A site built mostly from helices poses a problem of mixed chemistry: a binder has to cover exposed hydrophobic side chains without stranding the polar groups beside them away from water. On the phage XkdN-like protein from an unclassified Pelotomaculum, the site set isoleucine, methionine and valine among asparagine, glutamine and charged residues. The starting design was a 94-residue minibinder that met this surface with its first helix, several strands and nearby loops.

Target sequence: MEDITLSTGKIVTPREKKGQHHFIERRLLATCMSEGGQNIGGIMSTVTIQTVVGVAAVNGEKMDVPEGLAGVLELMSEFTYDEWNELETKIVA

Starting binder: RLARLRRYAEAYERLFREAVRIAADYAKEEYGEVYTLETSITEEKDGDLSTVTLTFIVTGPDQTATEVRTYSADDDDPPGALTVDVSIVIVPNN

Backbone model:
């Protein structure tokens, strides 16, 4: 998979996902859909979770696979709102 | 410009549909909650502005979420230009 260059110049290296990455995605989704009874927000977060797990590096700096929601938010904090929306759109294409 | 924008929207729709199917299966198995998804893609050109709108409607037991993703590009922009706007509204199913 080739690097993604965002309009701001930020360069994102996609991760070649294997079985463990898909397992981690499901575990993160389960955390978003916990026993709060209102799971629609978790369902709407599915692509965001997959995008976060799919980021291997940002401007050449290696990014670990998030271990929980705190890690998801920390990785997302590397991007502005517009950068994130662009990334989600381009990484799936 | 519309063809490129539509390709982005279709790629996202494919991923979102599969992701929602997995999440909805999980919600049914673990909580007995049923979620359904409706999608649509529309195209519009207004003068120099090309717009593709991707809409998701996810209906659950107590709430409905509507996500609207708007992909746009102006004829005067560089060939790879893309603007993405995302709106998510969640309302009760009264």
């Amino acid at each position: 998979m080739e690097d993604i260059t965002l309009s701001t110049g930020k360069i994102v290296t996609p991760r070649e996902k294997k079985g463990q990455h898909h397992f981690i995605e499901r575990r993160l989704l389960a955390t978003c859909m916990s026993e709060g009874g209102q799971n629609i927000g978790g369902i709407m977060s599915t692509v965001t979770i997959q995008t976060v797990v799919g980021v291997a590096a940002v401007n050449g700096e290696k990014m670990d696979v998030p271990e929980g929601l705190a890690g998801v938010l920390e990785l997302m904090s590397e991007f502005t709102y517009d950068e994130w929306n662009e990334l989600e759109t381009k990484i799936v294409a | 410009r519309l063809a490129r924008l539509r390709r982005y929207a279709e790629a996202y729709e494919r991923l979102f549909r599969e992701a929602v199917r997995i999440a909805a299966d999980y919600a049914k198995e673990e909580y007995g909650e049923v979620y359904t998804l409706e999608t649509s893609i529309t195209e519009e050109k207004d003068g120099d502005l090309s717009t593709v709108t991707l809409t998701f409607i996810v209906t659950g037991p107590d709430q409905t979420a509507t996500e609207v993703r708007t992909y746009s590009a102006d004829d005067d922009d560089p060939p790879g230009a893309l603007t993405v706007d995302v709106s998510i509204v969640i309302v009760p199913n009264n």

All structures and binding effects here came from computation, not from experiment. Each step was compared with the baseline, meaning the best design up to that point.

## Step 1: Y8A

Once Y8A was introduced, the design became a far weaker predicted binder. Y8, on the binder's first helix, had rested against target T89, K90 and A93, and the variant could not be placed reliably on the target. Alanine removes the whole aromatic ring, so that coverage probably mattered. The starting design remained the baseline.

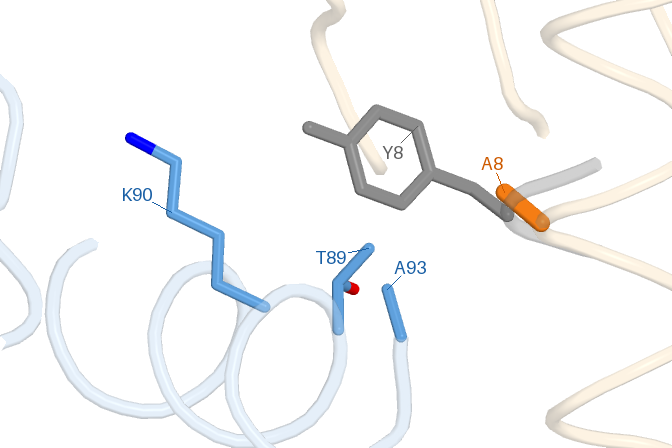
Y8A beside target T89, K90 and A93, with the old side chain in gray, the new one in orange and target residues in blue. Only one of the repeated predictions is pictured each time, with dashes for its possible hydrogen bonds; the discussion ignores those that don't recur across predictions.

## Step 2: A65T

A65T was flagged for a large drop in predicted affinity. On the binder's third strand, A65 had sat against target I40 and M44. No dependable complex emerged with threonine, whose branched, polar side chain may not have fitted a hydrophobic space suited to a methyl group. A65 stayed.

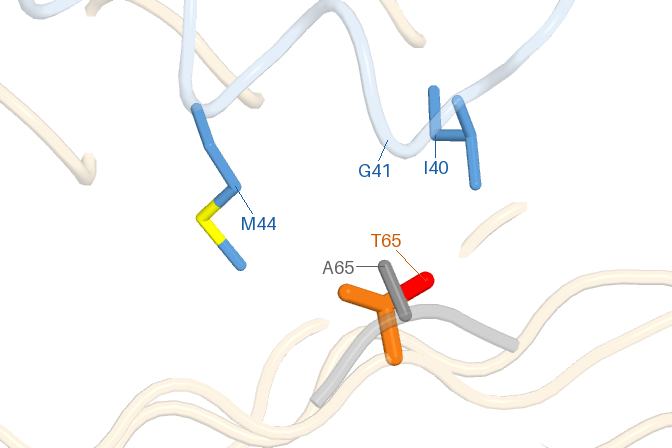
A65T near target I40, G41 and M44.

## Step 3: E33S+Y35L

E33S+Y35L greatly weakened predicted affinity for the target. In a binder loop, E33 had hydrogen-bonded to target N39, while Y35 covered target N39, I40 and I43. Both replacements shortened the loop's reach, but the variant's placement was uncertain and neither could be blamed alone. The pair was dropped.

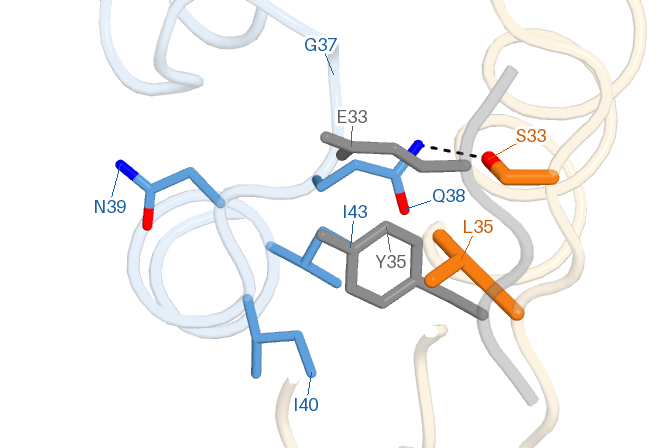
E33S+Y35L with target G37, Q38, N39, I40 and I43.

## Step 4: A65D+E67N

For the A65D+E67N variant, computed binding was far weaker than the baseline's. Both third-strand residues had touched target M44, and A65 also met target I40. No trustworthy arrangement was found. Burying aspartate against hydrocarbon is costly, a plausible cause, although E67N may have contributed.

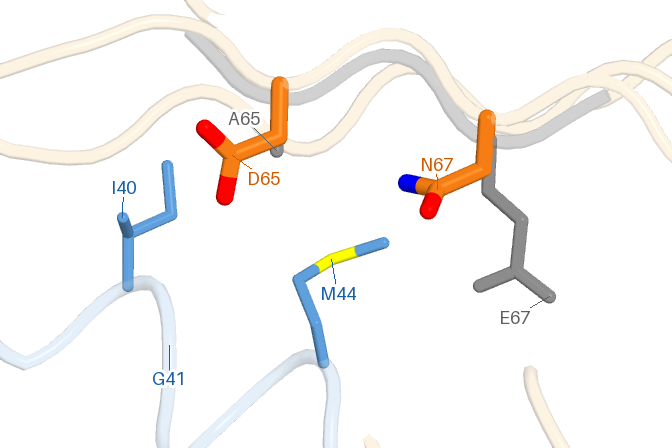
A65D+E67N overlaid on the earlier design's pose, with target I40, G41 and M44.

## Step 5: V58I+Q63N

The predicted binding outlook for V58I+Q63N was strongly negative. V58, on the second strand, had contacted target I40 and M44, while Q63, on the third, touched I40 and hydrogen-bonded to target Q38. Each mutation added or removed just one methylene, yet the binding geometry became uncertain, suggesting a close fit in this region.

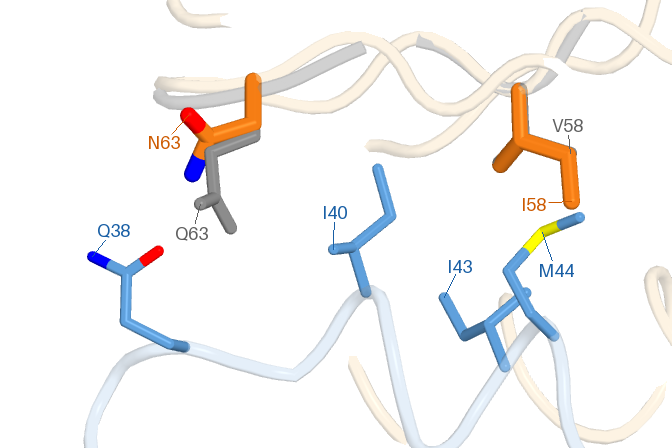
V58I+Q63N overlaid on the earlier design's pose, with target Q38, I40, I43 and M44.

## Step 6: A19V+E67Q

Modelling estimated that A19V+E67Q diminished binding. On the first helix, V19 kept alanine's contact with target T46 and also reached Q50, while Q67 stayed against target M44. Binder Y12 gained a hydrogen bond to target E88. These contacts did not explain the decline, and the baseline stood.

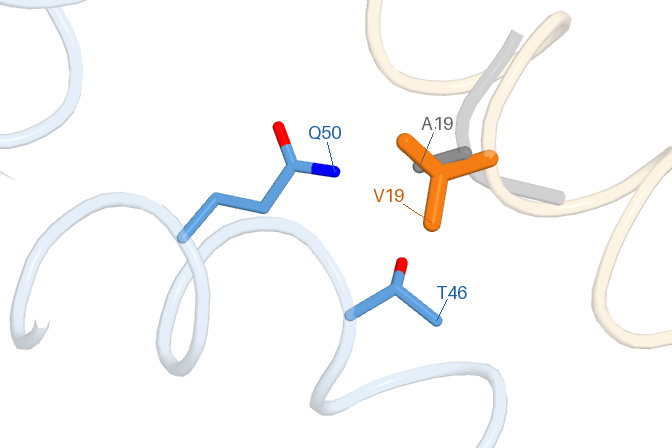
A19V beside target T46 and Q50.

## Step 7: A23G+Q63F

With A23G+Q63F in place, the design was expected to bind far more weakly, and its position on the target was unresolved. Helical A23 had nestled against target L29 and I43. Glycine removes that methyl group and tends to loosen helices, while phenylalanine cannot reproduce the hydrogen bond from binder Q63 to target Q38. Either could have been responsible.

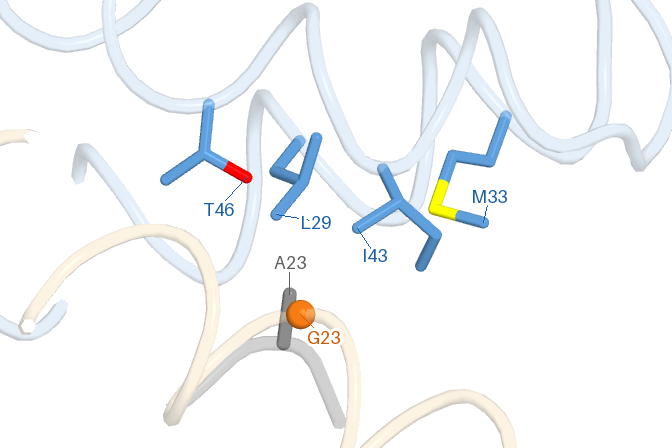
A23G among target L29, M33, I43 and T46.

## Step 8: L15I+Y35M

L15I+Y35M registered a steep fall in computed affinity. On the first helix, I15 kept target V47 and V92 but lost Q50. In the loop, M35 held target I43 but gave up N39 and I40. Binder Y12 also left target E88 and V92, and binder F16 traded target V47 for I43. Thinner packing was a plausible cause, though not traceable to one mutation.

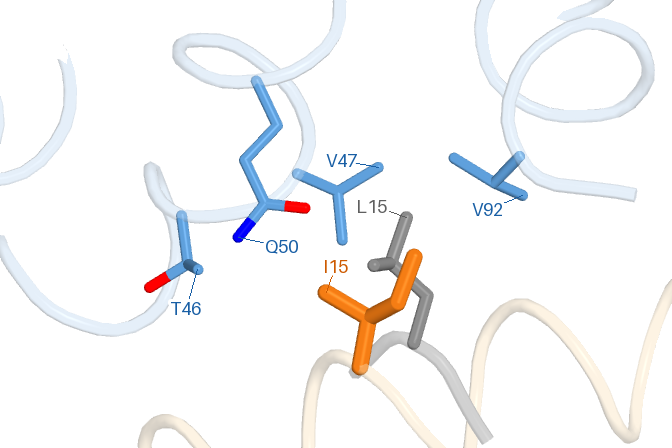
L15I with target T46, V47, Q50 and V92.

## Step 9: L15R

L15R greatly improved predicted affinity for the target. Leucine had touched target V47, Q50 and V92, whereas arginine kept only V92. Binder A11 also lost target V92, and binder Y31 lost its hydrogen bond to the backbone of target M33, so the contacts did not account for the gain. Arginine can pack with its aliphatic stem while leaving its charge in water, which perhaps suited this spot. The L15R design became the baseline.

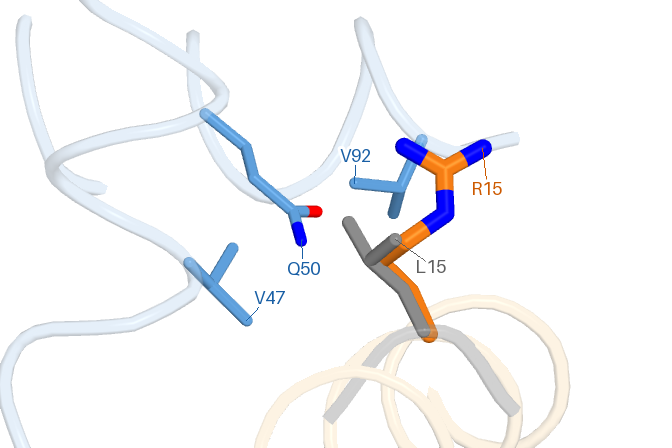
L15R beside target V47, Q50 and V92.

## Step 10: A11G+Y31V

The A11G+Y31V variant was modelled as binding far more weakly than the new baseline. On the first helix, A11 had met target A93, and Y31 target N39. G11 merely grazed target V92, V31 scarcely reached N39, and binder A23 lost target I43. Shrinking both side chains probably left the helix poorly seated.

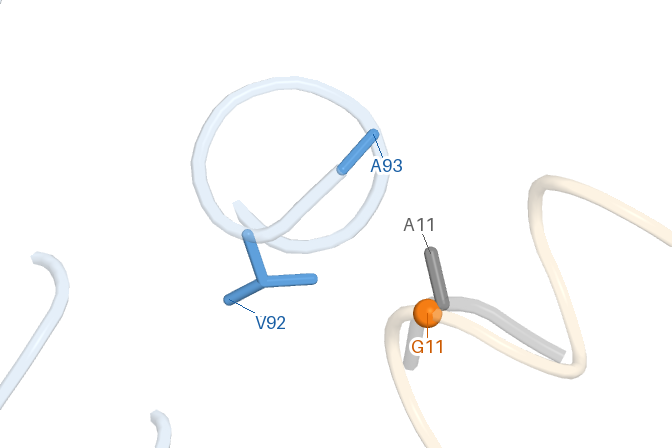
A11G near target V92 and A93.

## Step 11: E67L

For E67L, the computed binding outlook was negative. Glutamate had only brushed target M44, whereas leucine settled against it. Binder Y12 gained a hydrogen bond to target E88, and binder R15 and Y31 reached target V47 and E35, respectively. The added contacts left the loss unexplained, a reminder that more packing need not mean a better design. E67 was retained.

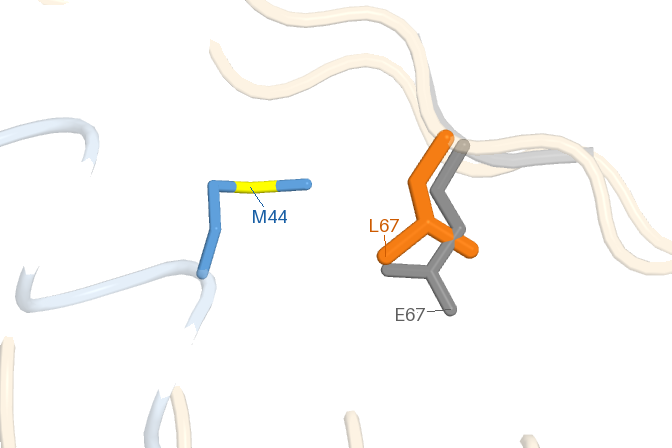
E67L next to target M44.

## Step 12: V58D

The calculations estimated that V58D sharply diminished binding. Valine had lain against target I40 and M44, and the variant had no reliable bound arrangement. Those hydrophobic side chains offer a carboxylate nothing in exchange for its lost water, the likely reason for the result.

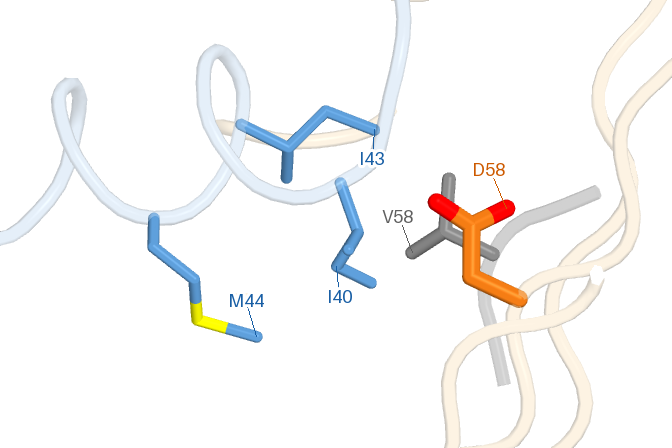
V58D facing target I40, I43 and M44.

## Step 13: A19Q+A27V

Once A19Q+A27V was introduced, predicted binding was neither appreciably tighter nor weaker. On the first helix, Q19 kept target T46 and added packing and a hydrogen bond with Q50. A27 had skimmed target M33 and I43, while V27 engaged both along with N39. Binder A23 lost target L29, so gains and losses may have cancelled. Neither mutation was carried forward.

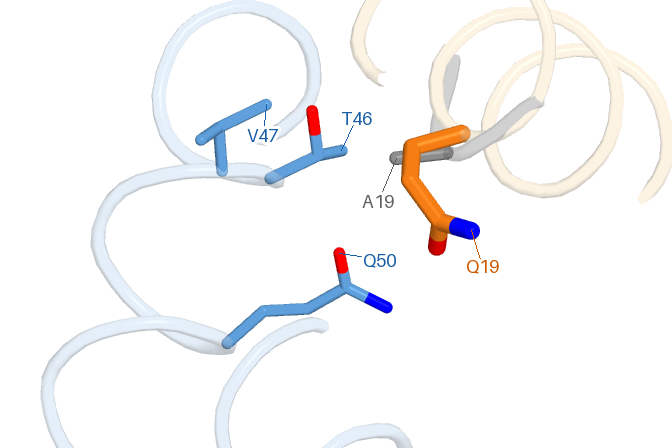
A19Q with target T46, V47 and Q50.

## Step 14: A23L

A23L was flagged as lowering predicted affinity. Leucine kept target I43 but lost L29, and binder Y26 and Y31 parted from target A30 and N39. Earlier in the helix, R15 gained packing and a hydrogen bond with target Q50, and F16 reached target T46. The extra bulk may have tilted the helix, so A23 stayed.

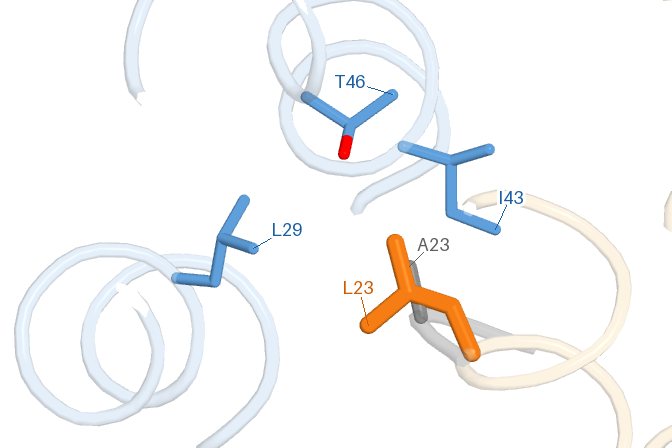
A23L among target L29, I43 and T46.

## Step 15: A11F+R15Y

A11F+R15Y weakened computed affinity for the target. F11 touched target A93, as alanine had. Y15 kept target V92, added V47 and Q50, and hydrogen-bonded to Q50, while binder E33 gained a hydrogen bond to the backbone of target G37. The contacts gave no clear reason for the decline. Losing arginine may have mattered, but A11F was not tested separately.

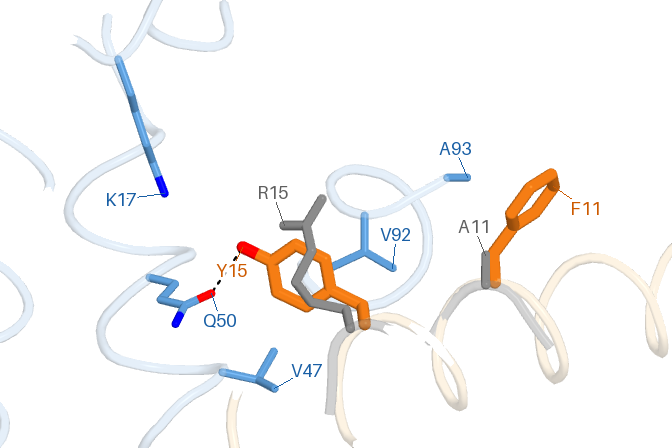
A11F+R15Y with target K17, V47, Q50, V92 and A93.

## Step 16: V20K+A23H

For V20K+A23H, expected binding was far below that of the baseline. Both helix positions kept their target partners, I43 for K20 and L29 and I43 for H23, and binder E33 and E67 gained contact with target G37 and M44. The trouble probably lay in chemistry, since larger, polar side chains now faced a hydrophobic patch.

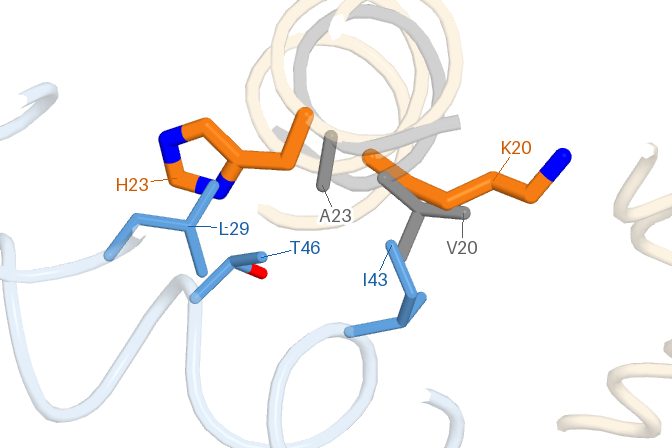
V20K+A23H near target L29, I43 and T46.

## Step 17: E67R+V84H

The modelled outlook for E67R+V84H was unfavorable. Where glutamate had hardly met target M44, R67 lay against it, hydrogen-bonded to its backbone and formed a salt bridge with target E88. On the fourth strand, H84 kept valine's target partners N85 and T89, hydrogen-bonded to both and reached target E86. Binder Y12, R69 and Y71 gained hydrogen bonds too, although Y8 lost target K90. Perhaps the new bonds did not repay the cost of stripping water from polar groups.

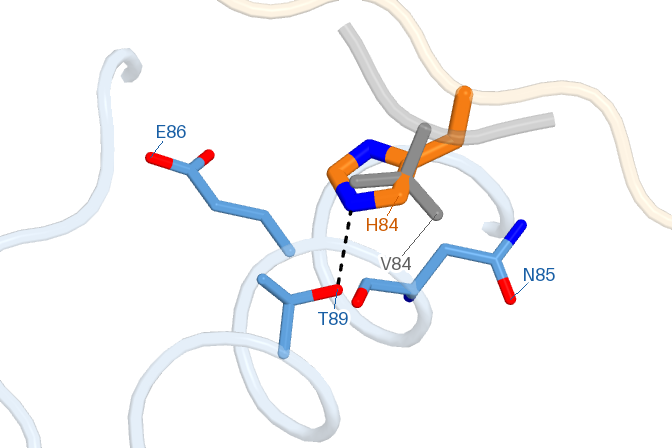
V84H beside target N85, E86 and T89.

## Step 18: Y12D+Y71K

Y12D+Y71K was estimated to diminish binding severely, leaving no credible placement. Helical Y12 had covered target V47, E88 and V92, and third-strand Y71 had leaned on target T89. Both rings were lost, and aspartate may also have been repelled by E88, but these effects could not be separated.

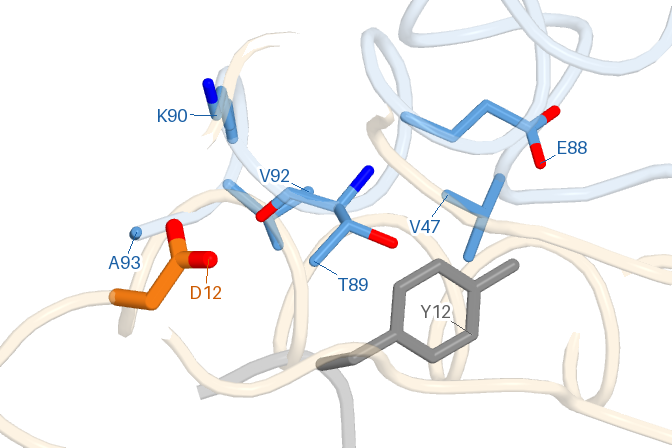
Y12D overlaid on the earlier design's pose, with target V47, E88, T89 and V92 among the residues drawn.

## Step 19: A19G+Y26M

Once A19G+Y26M was introduced, the design became a tighter predicted binder. A19 had rested on target T46, whereas G19 only skirted target L29, T46 and Q50. Farther along the helix, M26 kept tyrosine's contacts with target A30 and M33 and added target R26. Binder R15 gained a backbone hydrogen bond with target Q50, and binder F16 and A23 reached target T46 and M33. A smaller residue and a more flexible one may together have let the helix settle closer. Both were carried forward.

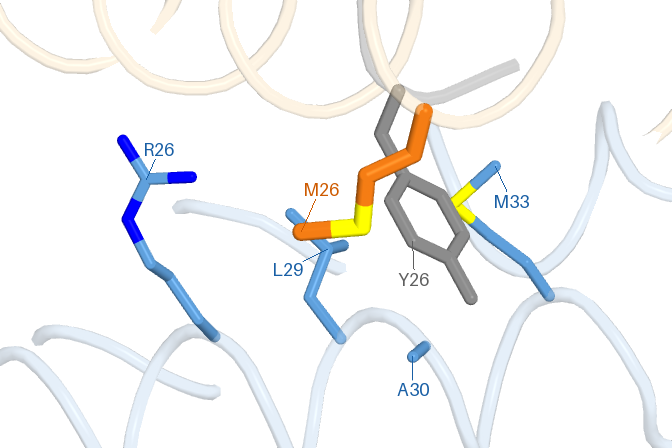
Y26M with target R26, L29, A30 and M33.

## What the target wanted

The best design was L15R+A19G+Y26M, with a confidently modelled interface and far stronger predicted binding than the start.

Final binder: RLARLRRYAEAYERRFREGVRIAADMAKEEYGEVYTLETSITEEKDGDLSTVTLTFIVTGPDQTATEVRTYSADDDDPPGALTVDVSIVIVPNN

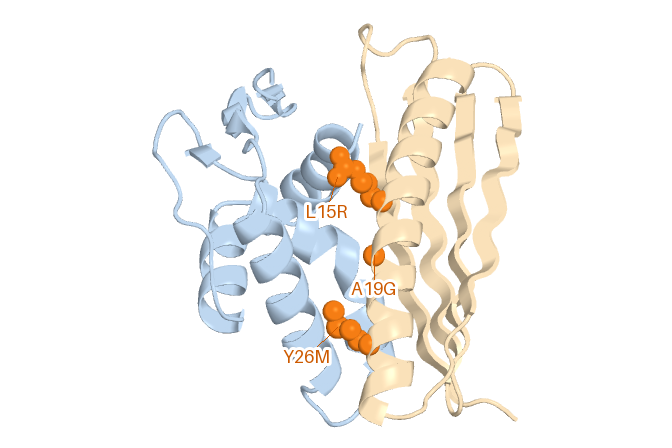
The final complex, with the target in pale blue, the binder in pale orange and the side chains changed by L15R+A19G+Y26M as orange spheres.

The predictions favored close-fitting, nonpolar cover for target L29, I40, I43, M44 and V47, supplied by binder F16, V20, A23, V58 and A65. Single mutations supported alanine at 23 and 65 and valine over aspartate at 58. Around target E88 to A93, they favored tyrosine at binder position 8 and, on evidence from a paired change only, at 12 and 71. Binder R69 kept its salt bridge to target E88 but was never varied, and binder E33 and Y35 held the region around target N39.

Along the first helix, the clearest predicted preference was for arginine at 15, while glycine at 19 and methionine at 26 were supported only as a pair. The predictions argued against placing charged or polar groups on the hydrophobic patch, enlarging the snug alanines at 23 and 65, or stripping away the ring at 8. Every variant that replaced binder E67 also fared worse, even those with added contacts, so fit and chemistry appeared to be better guides than extra contact alone.